# Changing a nanobody against an OmpR/PhoB-type domain

The target is an OmpR/PhoB-type domain-containing protein from Sphingomonas, possibly represented here by just one domain. The site considered combines a helical surface with neighbouring strands and loops.

Target sequence: MDSHCPHCGADQPDRVERFGLIVQRDPGAVYWKGIRYHRPPGEVETLYHLVRRGRASHLTLAMLTVGEDAETDVAKVRICRLRRWLRSLGGEVTISTERGWGYVLERALDANRR

Starting nanobody (VHH): QVQLQESGGGLVQAGGSLRLSCKASGITVSSYAMTWYRQAPGKERELVALIIPDGKTLTVDSVKGRFTISRDNVQNTVYLEMNNLKPEDTAVYYCNAMETRTEVQYWGQGTQVTVSS

A model of the two together, with the target as the first chain:
């Protein structure tokens, strides 16, 4: 299923890759070193934004929770769960907090040089 | 040039109501994620309420049931209706517009809300 950019008519990618992480939308799937992992849809969407652009702002992630019952803390819970999951894969890829702005997807080596 | 102009702030007694307005120019509010933030003295700026282009909204727990975000596409204005105000709602309130594709954000200058006990 393709989506279009209304300003330019270009399709938006349903599959993105960064640092060896592959995220696919519709149907949602996450791949690492050739293995498919099942993650909750909200985590898949969160990871998609991090993989596509290398980073995502607090506001962007809050928008994924929009609805009468949605809360901003859900975005932080999703990040916490993704961090734990990435550590279980060996920790080669991490999610760093950029205080006041959002989150950055990094290789563990790059994060240590901070 | 994008401009966001907040108005409607002021001094109000606890339990009272205010309606904040954010009038936009240079953008169409129905095409942006429109957000109210607030910042109390000595605290970090925090999100209060958000409305996205399709009209869905998000309101943080501390003001849920008391504050309502809405927009008027003809007037190109976003509102924050604040009811049952409490002293802890005292802050400068800011309007923000963000295009989700680029994450470019625009900010207003802020309007002061002061709630006395």
């Amino acid at each position: 299923m393709d989506s279009h950019c209304p300003h330019c008519g270009a399709d938006q990618p349903d599959r993105v890759e960064r640092f060896g992480l592959i995220v696919q939308r519709d149907p949602g799937a996450v791949y690492w070193k050739g293995i498919r992992y099942h993650r909750p849809p909200g985590e898949v969407e969160t990871l998609y934004h991090l993989v596509r652009r290398g980073r995502a702002s607090h506001l962007t992630l809050a928008m994924l929770t929009v609805g009468e019952d949605a809360e901003t803390d859900v975005a932080k819970v999703r990040i916490c769960r993704l961090r734990r999951w990435l550590r279980s894969l060996g920790g080669e890829v991490t999610i760093s907090t950029e205080r006041g702005w959002g989150y950055v997807l990094e290789r563990a080596l790059d994060a240590n040089r901070r | 040039q994008v401009q966001l102009q907040e108005s409607g702030g002021g001094l109000v007694q606890a339990g009272g109501s205010l309606r904040l307005s954010c009038k936009a120019s240079g953008i169409t509010v129905s095409s942006y994620a429109m957000t109210w933030y607030r910042q109390a003295p000595g605290k970090e700026r925090e999100l209060v309420a958000l409305i996205i282009p399709d009209g869905k909204t998000l309101t943080v727990d501390s003001v849920k049931g008391r504050f309502t975000i809405s927009r008027d596409n003809v007037q190109n204005t976003v509102y924050l209706e604040m009811n049952n105000l409490k002293p802890e709602d005292t802050a400068v309130y800011y309007c923000n517009a963000m295009e989700t594709r680029t994450e470019v954000q625009y900010w207003g200058q802020g309007t002061q809300v002061t709630v006395s006990s």

Residues are numbered sequentially along each chain, without an antibody numbering scheme. All structures and binding effects are computed estimates that only experiments could confirm.

Each design was made from the best so far, the incumbent, and compared with it. The first incumbent was the starting nanobody, which had no reliable modelled pose.

## Ile52Val

This change shortened a CDR2 side chain whose original contacts were unknown. Status of Ile52Val: predicted affinity retained from the incumbent, which stayed in place. Val52 rested against the target's Met63 and Val66, but this hydrophobic contact brought no evident advantage.

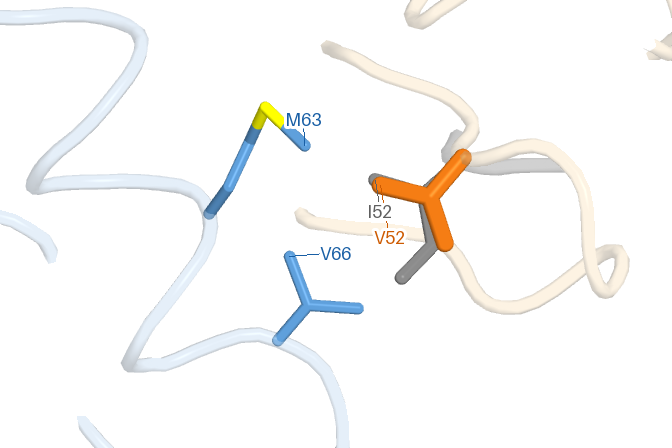
Ile52Val near target Met63 and Val66, with the old side chain gray, the new one orange and target residues blue. Here and below, any dashes link polar atoms that lie close in one sampled model; the description keeps to bonds found in a majority of the models.

## Thr57Ile

Thr57 in CDR2, also without known contacts, became a nonpolar isoleucine. The variant was scored against the incumbent, and its predicted binding was judged equivalent. It was not kept, and its placement remained too uncertain to interpret.

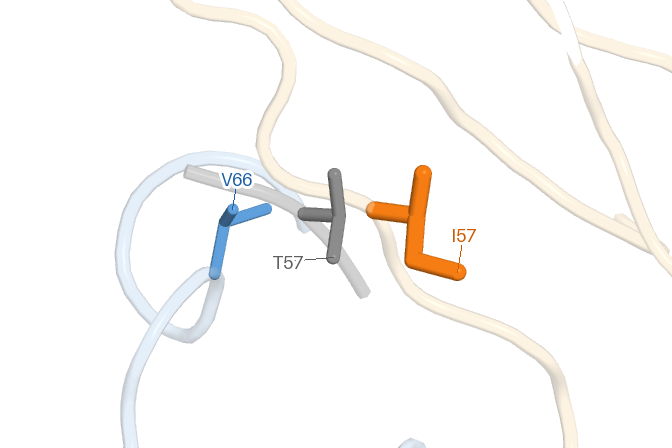
Thr57Ile with target Val66.

## Ile52Phe

Here the unplaced Ile52 received an aromatic ring. In our computational screen, Ile52Phe was predicted to weaken binding. No dependable pose emerged. Since valine had been tolerated, the ring may have been too bulky.

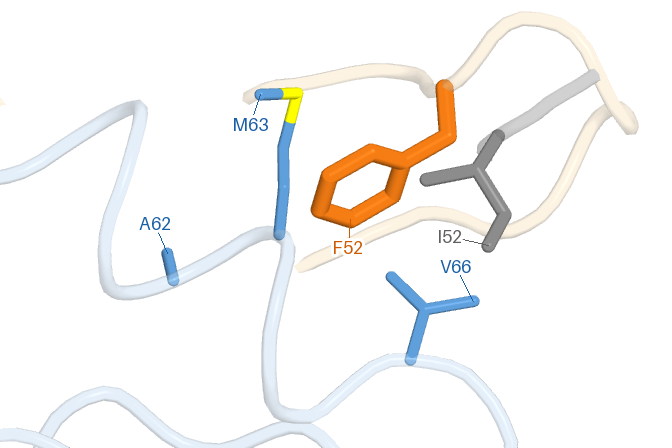
Ile52Phe with target Ala62, Met63 and Val66.

## Leu50Gln/Ile52Val

This design paired a polar amide at CDR2 position 50 with valine at 52; neither original residue had established contacts. Predicted affinity diminished versus the incumbent, and the pose stayed unresolved. Ile52Val alone had been neutral, so suspicion fell on the glutamine, perhaps a poor substitute for a hydrophobic leucine.

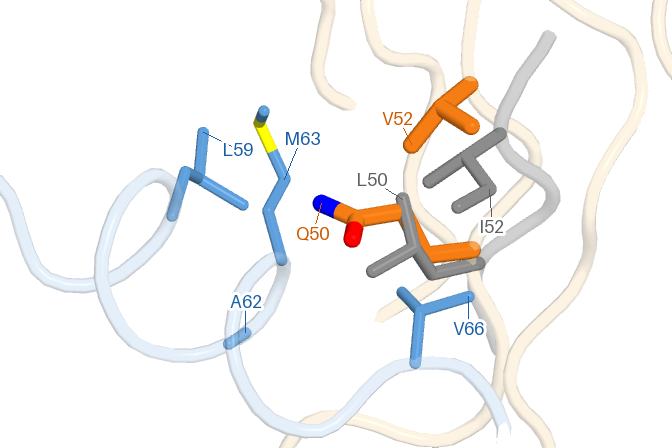
Leu50Gln/Ile52Val with target Leu59, Ala62, Met63 and Val66.

## Ala33Lys/Leu50Ser

Ala33 in CDR1 became a charged lysine and Leu50 a small serine, both at positions with no known partners. Scored against the incumbent, the pair was judged worse in predicted binding. Without a trustworthy pose, or either change tested alone, the cause could not be assigned.

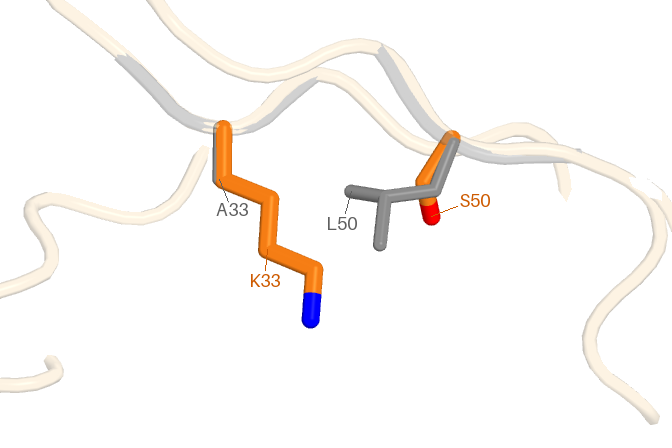
Ala33Lys/Leu50Ser, with the old binder laid onto the new pose and no target residue near enough to draw.

## Ala33Val

The same alanine, its contacts still unknown, gained two methyl groups. Ala33Val was predicted to strengthen binding and became the incumbent. Val33 only grazed the target's Leu59 and Met63, but a little more nonpolar bulk may have helped the nanobody settle on this helix.

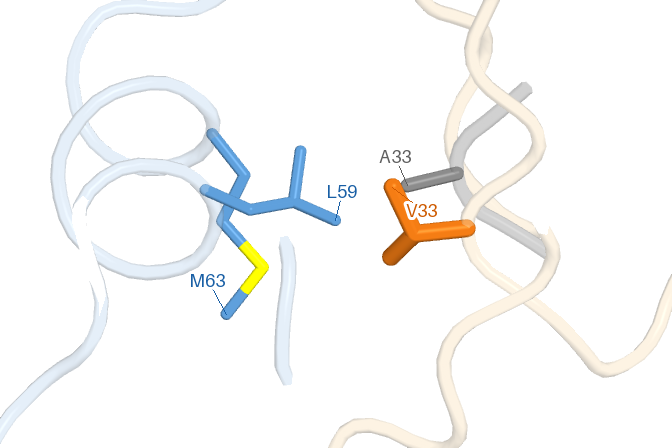
Ala33Val with target Leu59 and Met63.

## Met98Ser

Met98 in CDR3 lay against the target's Leu59 and Thr60 before this change to serine. Status of Met98Ser: predicted affinity sharply diminished versus the incumbent. The model no longer placed the nanobody reliably, probably because a short, polar side chain could not replace methionine's long hydrophobic reach.

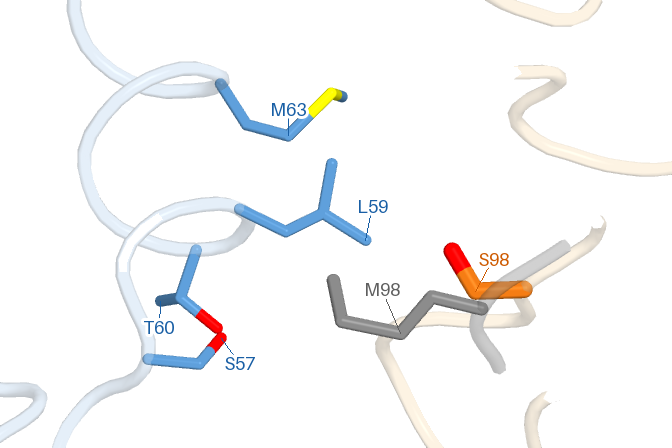
Met98Ser with target Ser57, Leu59, Thr60 and Met63.

## Glu103Gln

Glu103 in CDR3 hydrogen-bonded to the target's Ser57, including its backbone, and to Thr60. Glutamine kept the shape while removing the charge. The variant's predicted binding was judged better than the incumbent's, and the change was carried forward.

Gln103 preserved those bonds, added one to the backbone of target Arg55 and packed against target Trp101. The binder's Val33 also settled onto target Leu59. An amide can donate hydrogen bonds as well as accept them, which plausibly suited the backbone here better than a carboxylate did.

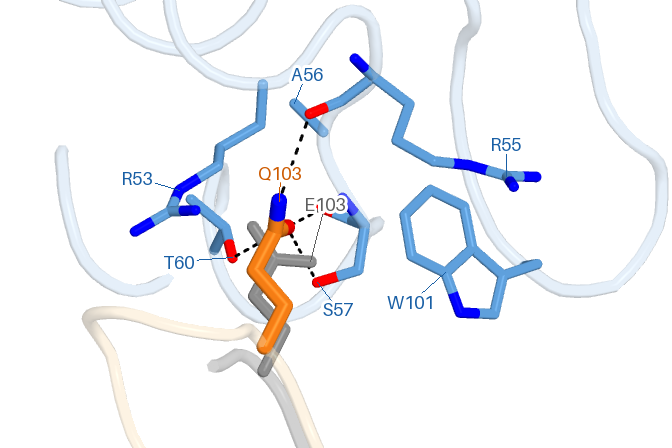
Glu103Gln with target Arg53, Arg55, Ala56, Ser57, Thr60 and Trp101.

## Val33Ser/Thr100Ser

Val33 contacted the target's Leu59 and Met63, while Thr100 in CDR3 leaned on Met63. Both became serine. In our screen, the pair was predicted to weaken binding greatly, and no convincing pose remained. Stripping methyl groups from around Met63 was a likely cause, though the two changes could not be separated.

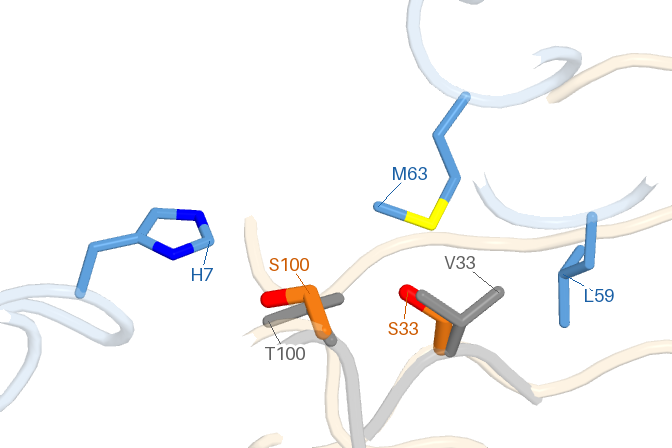
Val33Ser/Thr100Ser with target His7, Leu59 and Met63.

## Asp54Tyr

Asp54 in CDR2, which had no consistent contact with the target, became tyrosine. Predicted affinity fell far below the incumbent's, and the pose became uncertain. The old contacts offered no explanation.

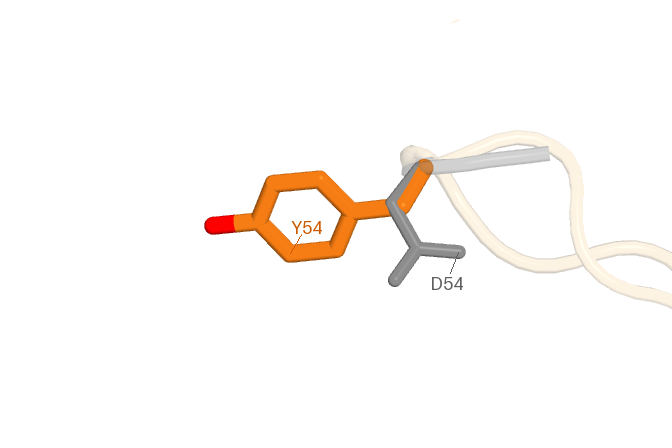
Asp54Tyr laid onto the earlier design's pose, with no target residue near enough to draw.

## Thr100His

Thr100, still resting on target Met63, was exchanged for histidine. Against the incumbent, the variant's predicted binding was judged much worse. It had no settled pose; the larger, polar ring may have fitted poorly where compact threonine had sat.

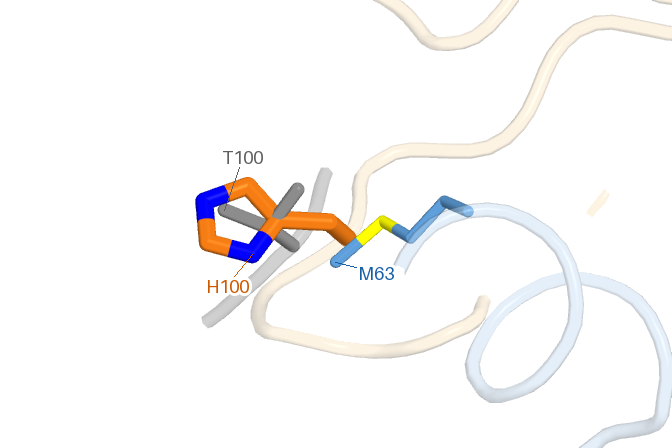
Thr100His with target Met63.

## Thr35Ala

Thr35 in CDR1 packed against the target's Leu59, and alanine removed its hydroxyl and a methyl group. Thr35Ala was predicted to strengthen binding and became the new incumbent.

Ala35 kept the contact, and the binder's Leu50 now reached Leu59 too. An unfavourable approach between binder Asp61 and target Glu71 also disappeared. The smaller, nonpolar residue may have let Leu59 nestle more closely into the nanobody.

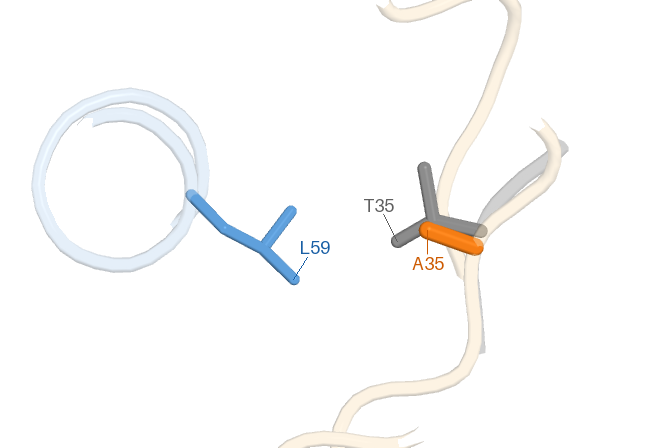
Thr35Ala with target Leu59.

## Leu50Phe

Leu50, which lay against the target's Leu59 and Ala62, became phenylalanine. Status of Leu50Phe: predicted affinity retained, with the incumbent unchanged.

Phe50 kept both contacts and extended to target Met63 and Val66, while binder Asp54 gained packing and a backbone hydrogen bond with target His7. However, binder Ile52 lost target Val66, and binder Leu58 lost target Thr65. The gains and losses apparently cancelled.

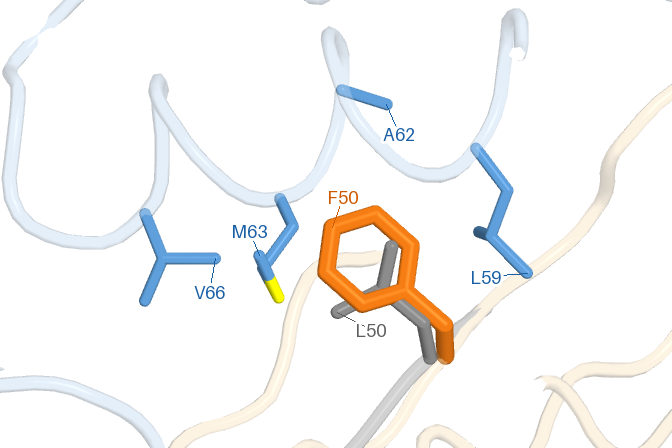
Leu50Phe with target Leu59, Ala62, Met63 and Val66.

## Leu50Tyr

The same leucine, beside target Leu59 and Ala62, next became tyrosine. This variant was judged far worse than the incumbent in predicted binding.

Tyr50 still touched both residues, but the pose shifted. The binder's Tyr37 met target Leu59, and its Leu47 met target His58 and Gly100, while its Ile52, Lys56 and Leu58 lost target Met63, Val66 and Thr65, respectively. Since phenylalanine had been tolerated, the extra hydroxyl was probably too polar or too long for this spot.

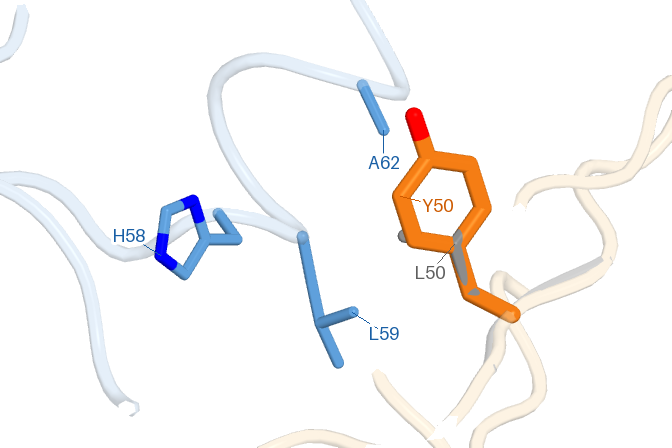
Leu50Tyr with target His58, Leu59 and Ala62, the old binder laid onto the new pose.

## Arg101Leu

Arg101 in CDR3 hydrogen-bonded through its backbone to the target's Arg53, bringing two positive charges close together. In our screen, Arg101Leu was predicted to leave binding about unchanged, and it was not adopted. Leucine kept the bond and removed the like-charge pairing, but binder Thr100 lost contact with target Met63, possibly offsetting any benefit.

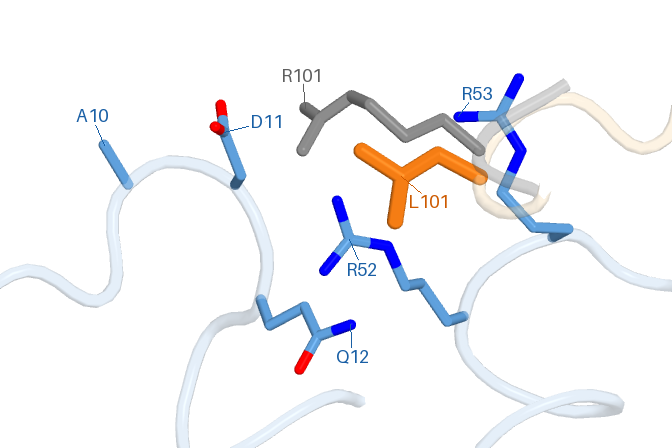
Arg101Leu with target Ala10, Asp11, Gln12, Arg52 and Arg53.

## Ile52Val/Asp54Tyr

In the incumbent, Ile52 contacted the target's His7, Met63 and Val66, while Asp54 only brushed His7. Status of Ile52Val/Asp54Tyr: predicted affinity improved over the incumbent, and both changes were kept.

Val52 retained His7 and Met63 but gave up Val66. Tyr54 spread along the target's Pro6, His7, Cys8 and Gly9 and formed a backbone-to-backbone hydrogen bond with His7. Separately, on earlier incumbents, valine had been neutral and tyrosine strongly unfavourable. The shorter valine, the intervening Thr35Ala or both may have let the ring reach this loop; no variant distinguished these possibilities.

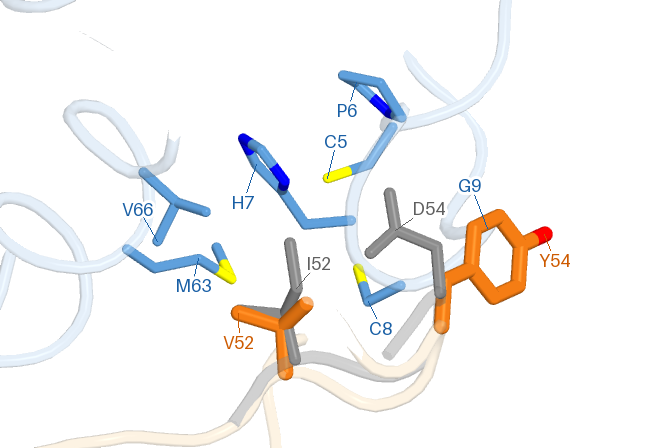
Ile52Val/Asp54Tyr with target Cys5 through Gly9, Met63 and Val66.

## The resulting nanobody

The best design carried Ala33Val/Thr35Ala/Ile52Val/Asp54Tyr/Glu103Gln. It was predicted to bind far better than the starting nanobody, with a confidently modelled interface.

Final sequence: QVQLQESGGGLVQAGGSLRLSCKASGITVSSYVMAWYRQAPGKERELVALIVPYGKTLTVDSVKGRFTISRDNVQNTVYLEMNNLKPEDTAVYYCNAMETRTQVQYWGQGTQVTVSS

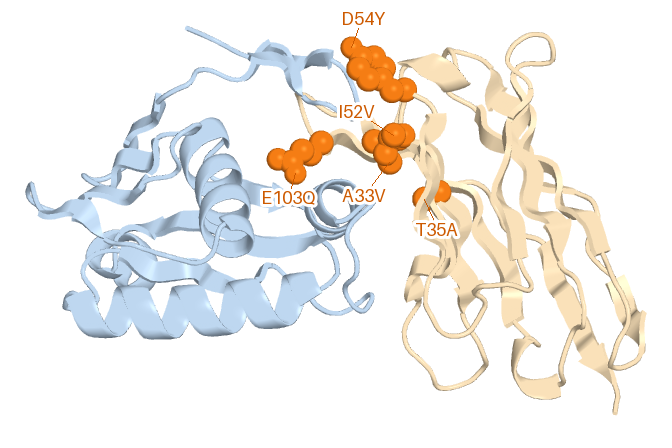
The whole final complex, with the target pale blue, the binder pale orange and side chains differing from the start as orange spheres.

## What this target wants from a binder

The predictions favored well-fitted nonpolar side chains against the target's helix from Leu59 to Thr65. Binder Val33, Ala35, Leu50 and Met98 surrounded target Leu59, while binder Val52 covered Met63 and binder Lys56 and Leu58 reached the adjoining Val66. Size mattered: a small branched residue suited position 33, alanine 35, leucine or phenylalanine 50, valine or isoleucine 52, and long methionine 98.

Beside this patch, the models preferred a neutral amide at binder position 103, bonding to target Arg55, Ser57 and Thr60. Binder Pro53, Tyr54 and Thr100 met the target's N-terminal loop, although tyrosine was favored only in a design also carrying Val52 and Ala35. Framework Glu44 added a salt bridge to target Arg99.

The predictions argued against serine at 98, tyrosine at 50, phenylalanine at 52 and histidine at 100 and, less directly, against other polar replacements at 33 and 50. Two like-charge pairs were present in the final model, binder Asp61 near target Glu71 and binder Arg101 near target Arg53, but removing the latter had brought no predicted gain.